Interviewer: The target is a RelE/ParE family toxin from a type II toxin-antitoxin system: MIRSFANKQTKNVFLGIREKTVPDHLVTRARAKLDRINYAKELRDLNTPTGNRLERLVGVREERYSIRVSRGWRICFTWKDGDALNVDLNNHYK

The starting antibody Fv, numbered sequentially along each chain, is: VH: QVQLQQSGPELEKPGASVKISCKASGYTFIIYYMNWVKQSHGKSLEWIGLIDSDDDDTSYNQKFRGKATLTVDKSSSTAYMDLLSLTSEDSAVYFCARGDLYSESLDYWGSGTPVTVSS VL: DIELTQSPAIMSASPGEKVTMTCSASSSIVPVHWYQQKSGTSPKRWIYDTSNLASGVPGRFSGSGSGNSYSLTISSVEAEDDATYYCQQNYKAPLTFGSGTKVEIK

Predicted complex (target, then binder):
Amino acid sequence: MIRSFANKQTKNVFLGIREKTVPDHLVTRARAKLDRINYAKELRDLNTPTGNRLERLVGVREERYSIRVSRGWRICFTWKDGDALNVDLNNHYK
Amino acid sequence: QVQLQQSGPELEKPGASVKISCKASGYTFIIYYMNWVKQSHGKSLEWIGLIDSDDDDTSYNQKFRGKATLTVDKSSSTAYMDLLSLTSEDSAVYFCARGDLYSESLDYWGSGTPVTVSS
Amino acid sequence: DIELTQSPAIMSASPGEKVTMTCSASSSIVPVHWYQQKSGTSPKRWIYDTSNLASGVPGRFSGSGSGNSYSLTISSVEAEDDATYYCQQNYKAPLTFGSGTKVEIK
Repeated sequence: MIRSFANKQTKNVFLGIREKTVPDHLVTRARAKLDRINYAKELRDLNTPTGNRLERLVGVREERYSIRVSRGWRICFTWKDGDALNVDLNNHYK
Repeated sequence: QVQLQQSGPELEKPGASVKISCKASGYTFIIYYMNWVKQSHGKSLEWIGLIDSDDDDTSYNQKFRGKATLTVDKSSSTAYMDLLSLTSEDSAVYFCARGDLYSESLDYWGSGTPVTVSS
Repeated sequence: DIELTQSPAIMSASPGEKVTMTCSASSSIVPVHWYQQKSGTSPKRWIYDTSNLASGVPGRFSGSGSGNSYSLTISSVEAEDDATYYCQQNYKAPLTFGSGTKVEIK
């Protein structure tokens, strides 16, 4: 379950509140991905679908992961005890 | 109403190439992945690959690297698959299929394009 | 590659019978999707995320399973259920399908 967001942009996308900074077609895709994260019971649930391209982020202390939304857009999150923390929809990784 | 209209049957000689089209309608083309699936006569379904119609990013089954090339034309909402260096083993029905946003299961399928490679 | 083994390959049933077919994975996965294909037609999404019926699928169909073992059940078959049913995984690339279970209604 998602327990926290890194910023208001990500929270608004999850809640269906309009965000000018994210293209509308990416919002639709990103909400589906955020719903997937919210309902995941364990990390391996996010291997599916394969379009997620689940990756463990290196160089950080916490268990942090990302899944793909589109080229240049990812959702990053910390996974702890079945919950997703500091969930961040962004375009500054890969 | 979502529809995937595929190009018609192909009859080709060994060594030729073919380009199959899949025209999408009834939804916003760039939101979804487009998958391609091969079905040989009387055999199981084989996943060829997918393309992200937004940014042209592709993922291929390794078995089909070098055989199939996936492209899209956003302006016409059309996905394409090129099959190269045809052999009799390429004789099959080829489907395009849209990936659902949540599950990426294949929620809508094209009518299929038969390809026959004569000896 | 994750291999999906469907059983039985072919089965016959009379109208009103309960039918169960299985899909066994070579490693633990979640979830499995199911497609119905009638002769000469395209596959149709039938069950997704293991247990969700696709739009328009009759309530006599159900899906269940976890890990290595998944099943599709028809509680009371009807003549229109004559088709081949394929399971599919998208847990790990490449996406793979089972070889199918052909259901023949007598």

Where is the site?

Designer: It covers helical residues between H25 and N52, loop residues T48, P49, R53 and R71, and strand residues R68 and S70. Residues labelled VH or VL are the antibody's; the others are the target's. All structures and binding effects here are model predictions, not experimental findings.

Interviewer: VH D54, in CDR-H2, hydrogen-bonds to H25. Does VH D54→M improve binding?

Designer: Yes, an improvement is predicted, and this mutant becomes the parent sequence. Methionine lies against H25, L26 and R29, so a flexible nonpolar chain probably suits this helical surface better than a short acid.

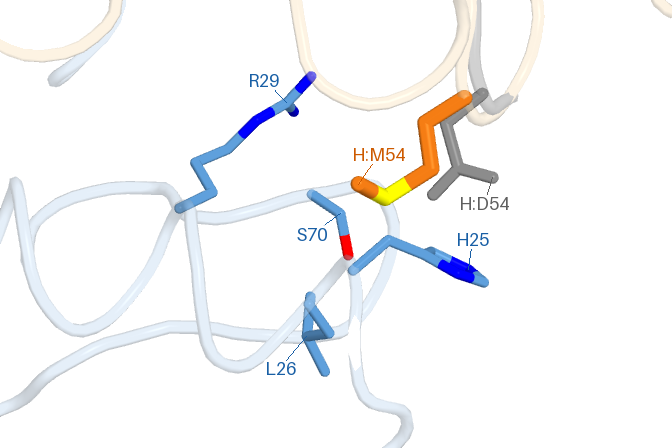
VH D54→M beside H25, L26 and R29, with the old side chain gray, the new one orange and target residues blue. Throughout, dashed lines are the polar contacts of just the one model drawn; the text goes by what most predictions agree on, which may be fewer bonds.

Interviewer: VH I31 contacts H25, T28 and R29, while VH D52 forms salt bridges with R29 and R68. Is binding preserved with VH I31→T plus VH D52→E?

Designer: No, it's predicted to drop. Glutamate keeps the bridges, but threonine loses H25, and VH Y33 loses its hydrogen bond to R68. Either swap could be responsible.

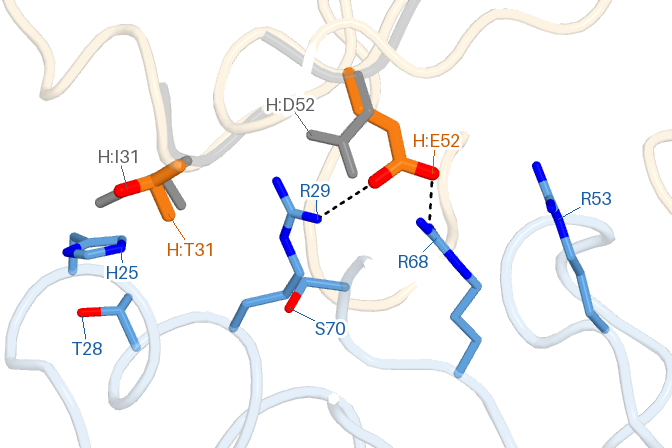
VH I31→T and VH D52→E with H25, T28, R29 and R68.

Interviewer: VH M54 rests on H25, L26 and R29. Is VH M54→A worth it?

Designer: Probably not; binding is predicted to fall. Alanine only grazes R29, which suggests that methionine helps through its reach as well as by replacing the acid.

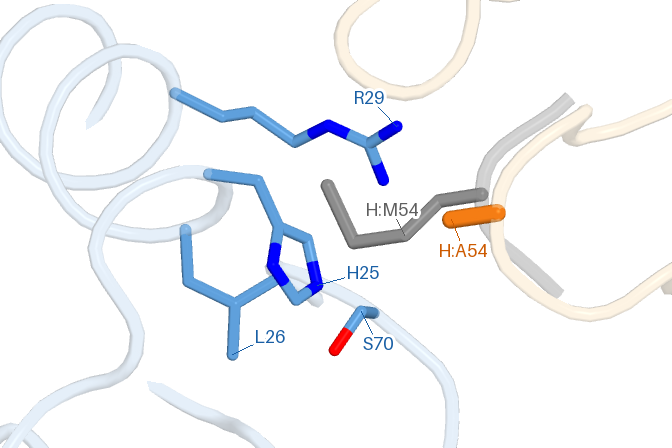
VH M54→A near H25, L26 and R29.

Interviewer: VL V30, in CDR-L1, hydrogen-bonds to T48 through its backbone. Is VL V30→Y a stronger binder?

Designer: No, it's modelled as weaker. That bond survives, but VL S28 loses its backbone bond to R44. The ring adds no contact and may crowd the loop.

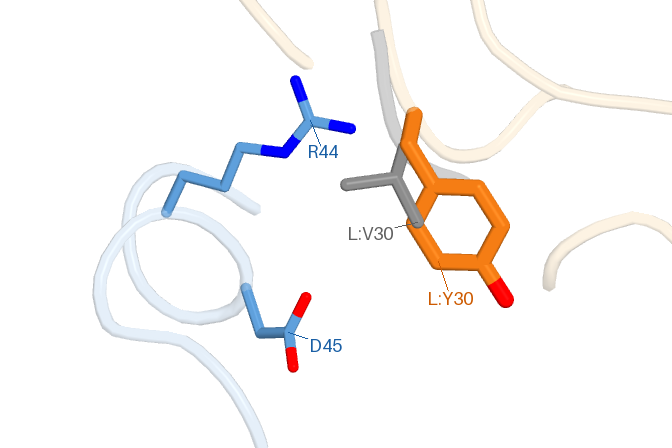
VL V30→Y near R44 and D45.

Interviewer: Back to VH D52, which bridges R29 and R68. Is VH D52→E alone an improvement?

Designer: No, a regression is predicted. Glutamate reaches R53 too, but VH Y33 loses G51 and R68, and VH M54 loses R29. The extra length probably displaces its neighbours.

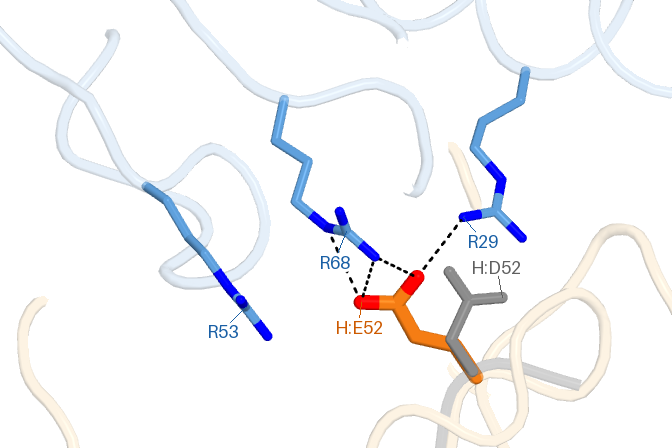
VH D52→E among R29, R53 and R68.

Interviewer: VH D57 pairs with R53, R68 and R71; VL Y91 packs against and hydrogen-bonds to N47. Does binding hold with VH D57→G plus VL Y91→H?

Designer: No, computed binding is reduced. Glycine makes no lasting contact, histidine bonds to T48 instead, and VL S28 releases R44. Losing the salt bridges plausibly hurts, but the swaps aren't separated.

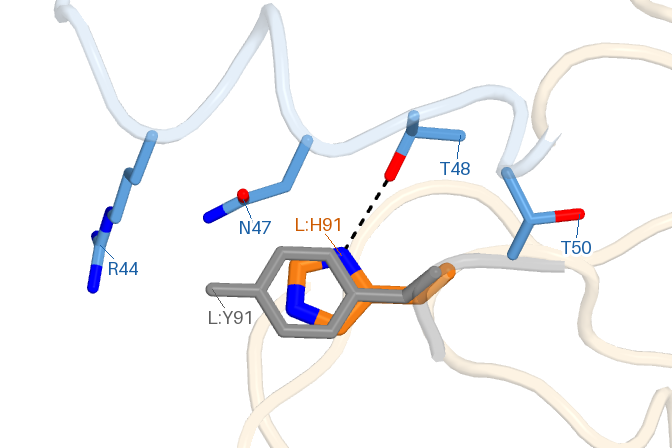
VL Y91→H with R44, N47, T48 and T50.

Interviewer: VL P31 sits against T48, and VL Y91 against N47. Are VL P31→E and VL Y91→L worth making together?

Designer: No, a large loss is predicted. Glutamate finds no stable partner, and leucine, which has no hydroxyl, only brushes R44, N47 and T48. VH E104 also loses K33 and G51, suggesting the pair disturbs the wider interface.

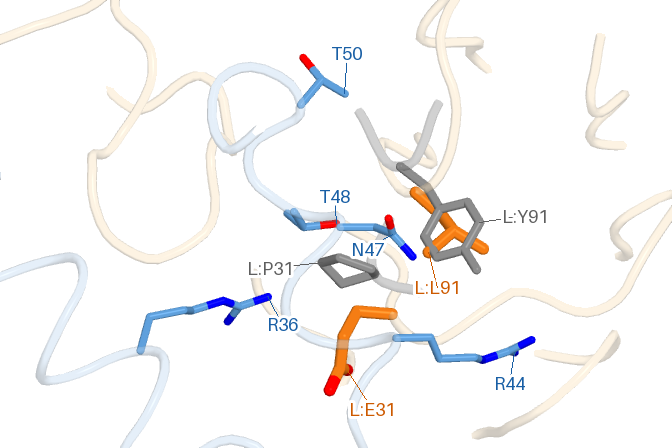
VL P31→E and VL Y91→L with R36, R44, N47 and T48.

Interviewer: VL V30 has that backbone bond to T48. Is VL V30→I stronger?

Designer: No, it's expected to bind about as well, so valine stays. The bond persists, and a similar branched side chain seems to fit where tyrosine fits poorly.

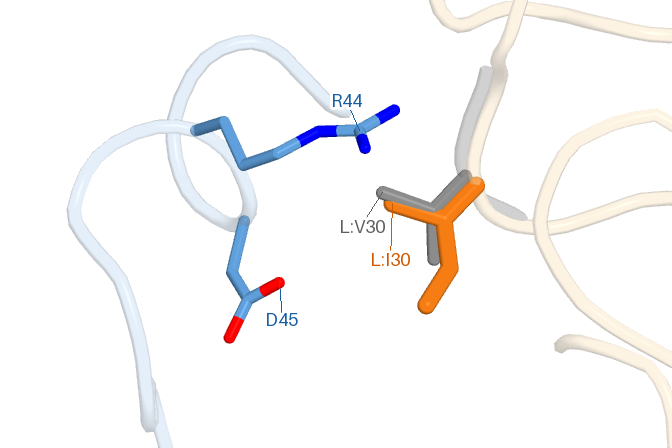
VL V30→I near R44 and D45.

Interviewer: VH D55 forms a salt bridge with R68, and both hydrogen-bonds to and packs against R71. Does VH D55→W improve things?

Designer: No, the prediction is far worse. The mutant's placement is too uncertain to read contacts from, though losing the charge and adding a bulky ring could both matter.

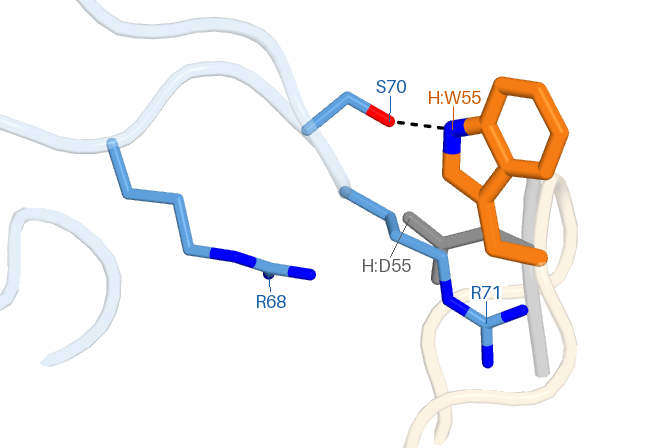
VH D55→W with R68, S70 and R71.

Interviewer: VH Y102, in CDR-H3, lies on D35 and R36; VL L95, in CDR-L3, lies on T50. Is binding preserved with VH Y102→L plus VL L95→M?

Designer: No, it's predicted to weaken. Leucine contacts A32 instead, and methionine hardly reaches T50. The ring may cover that helix better, though neither swap is isolated.

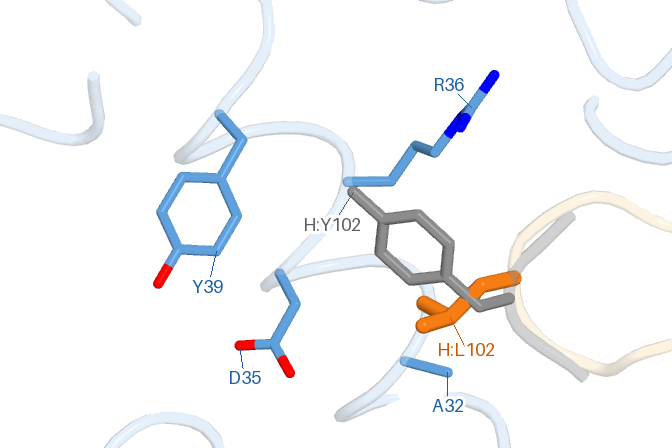
VH Y102→L beside A32, D35, R36 and Y39.

Interviewer: What about VL L95→V, at that same T50 contact? Worth it?

Designer: Probably, yes. A gain is predicted, and valine joins the parent sequence. It only skims T50, while VH Y102 gains a backbone bond to R36 and VH Y33 and VL S28 each give up a contact. These shifts don't clearly explain the gain.

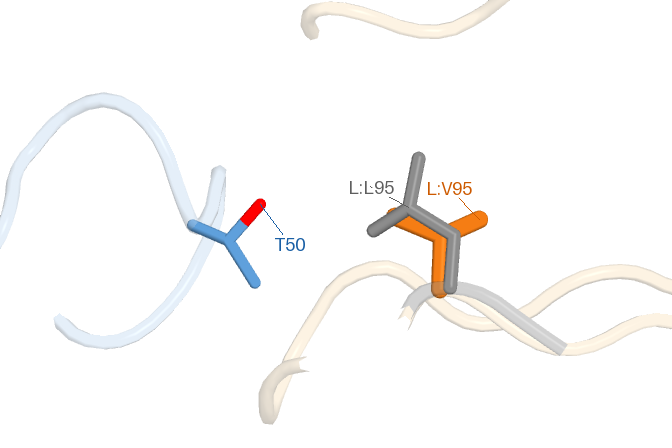
VL L95→V beside T50.

Interviewer: VH D52 still bridges R29 and R68. Is VH D52→M a stronger binder?

Designer: No, it's computed to be weaker. Methionine packs against R29 and S70 without salt bridges, and VH Y33 again loses its bond to R68. Taken with glutamate, this suggests the position needs a short acid.

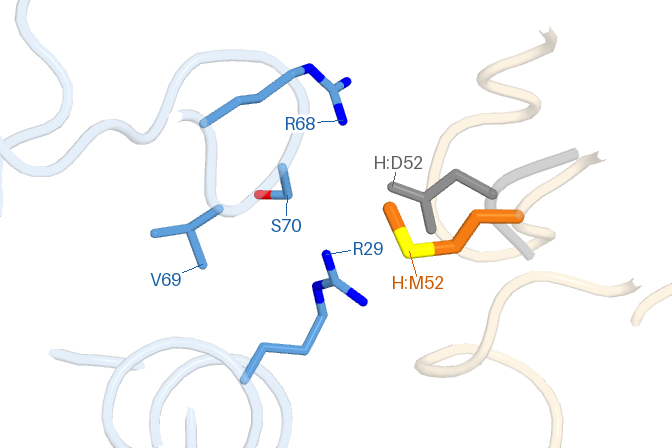
VH D52→M with R29, R68 and S70.

Interviewer: VH T28, in CDR-H1, has no lasting target contact. Is VH T28→I an improvement?

Designer: No, the model predicts a regression. Isoleucine makes no lasting contact either, so the contacts offer no explanation.

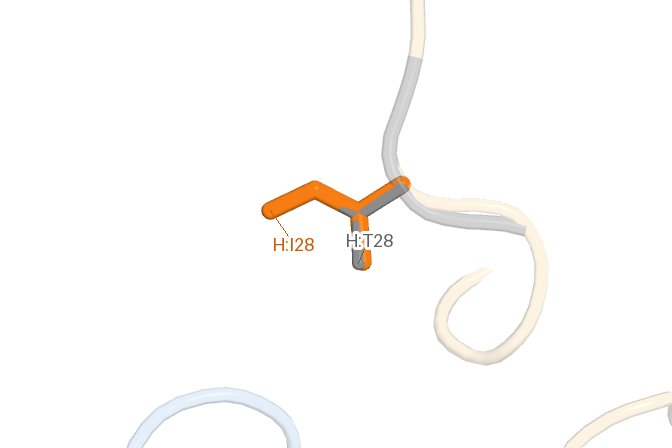
VH T28→I, with no target residue close enough to draw.

Interviewer: VL K92 only grazes T50. Is binding preserved with VL K92→R?

Designer: Yes, essentially preserved in the prediction, and lysine stays. Arginine is just as peripheral, so exchanging these positive side chains probably matters little.

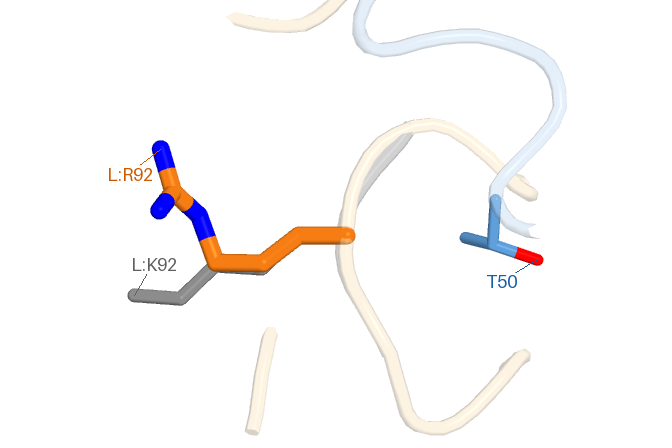
VL K92→R near T50.

Interviewer: VH T28 stands clear of the target, while VH D57 bridges R53, R68 and R71. Is VH T28→I plus VH D57→E worth it?

Designer: Probably not; binding is expected to fall. Isoleucine now touches H25, while glutamate keeps R53 and R68 but loses R71. The isoleucine swap is already unfavorable alone, so glutamate's share is unclear.

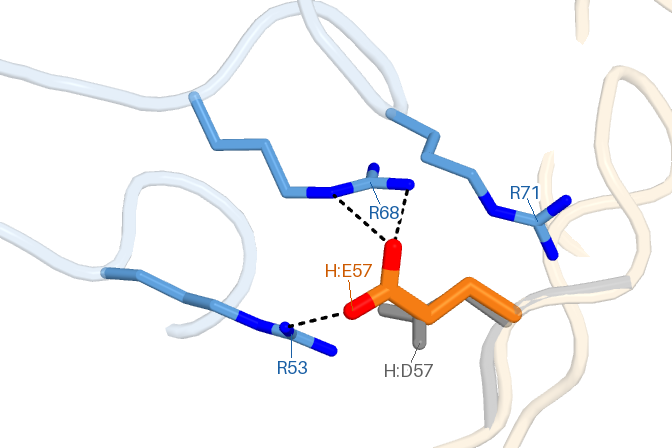
VH D57→E with R53, R68 and R71.

Interviewer: VH S103 brushes R36 and P49, and VL P31 rests on T48. Does VH S103→A plus VL P31→D make a stronger binder?

Designer: Yes, stronger by prediction, and both enter the parent sequence. Alanine remains peripheral, and aspartate only brushes R36. VL V30 trades its T48 bond for packing against R44 and D45, and VL Y91 bonds to R44. The light-chain loops may settle better, but neither swap can take sole credit.

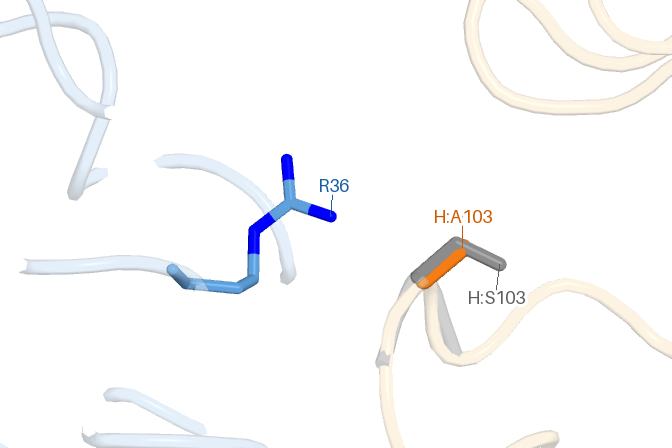
VH S103→A beside R36.

Interviewer: VH D55 holds R68 and R71, and VH D57 holds those and R53. Is VH D55→A plus VH D57→I an improvement?

Designer: No, a large regression is predicted. Alanine keeps packing and a backbone bond with R71, and isoleucine lies against R68 and R71, but their salt bridges vanish. VH Y33, VH S59 and VL Y91 also lose hydrogen bonds. Nonpolar contact apparently can't replace charge pairing here.

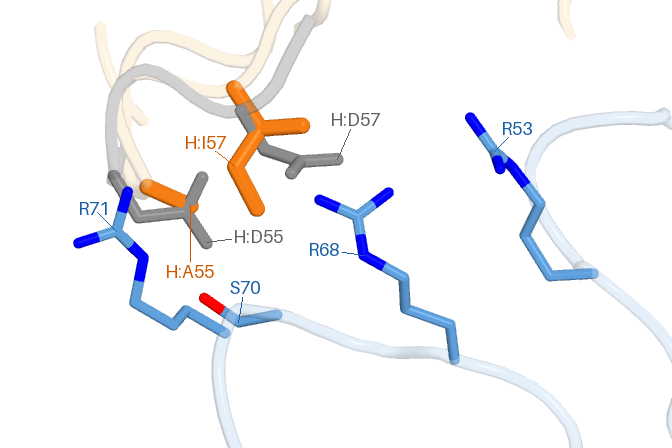
VH D55→A and VH D57→I with R53, R68 and R71.

Interviewer: Which design comes out best overall?

Designer: The one carrying VH D54→M, VH S103→A, VL P31→D and VL L95→V. It's predicted to bind far better than the start, with a confidently modelled interface: VH: QVQLQQSGPELEKPGASVKISCKASGYTFIIYYMNWVKQSHGKSLEWIGLIDSMDDDTSYNQKFRGKATLTVDKSSSTAYMDLLSLTSEDSAVYFCARGDLYAESLDYWGSGTPVTVSS VL: DIELTQSPAIMSASPGEKVTMTCSASSSIVDVHWYQQKSGTSPKRWIYDTSNLASGVPGRFSGSGSGNSYSLTISSVEAEDDATYYCQQNYKAPVTFGSGTKVEIK

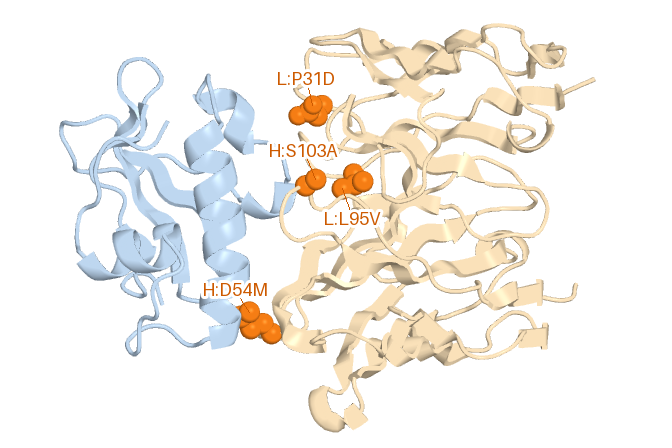
The whole final complex, with the target pale blue, the binder pale orange and side chains that differ from the start as orange spheres.

Interviewer: So what does this target want from a binder?

Designer: The predictions favor aspartates at VH 52, 55 and 57, facing R29, R53, R68 and R71, with VH Y33 hydrogen-bonding to R68. Beside them, VH 54 does best with a long nonpolar side chain against H25 and L26.

The best model also keeps VH Y102 on D35 and R36, and VL Y91 bonded to R44 and N47, though those tyrosines change only in paired swaps. Salt bridges from VH E104 to K33 and VL D49 to R36 are present but untested. Valine is favored at VL 95, and VH A103 with VL D31 as a pair.

The predictions argue against stripping the CDR-H2 acids that pair with arginines, lengthening VH 52, shrinking VH 54 to alanine, placing isoleucine at VH 28, or putting a bulky ring at VH 55 or VL 30.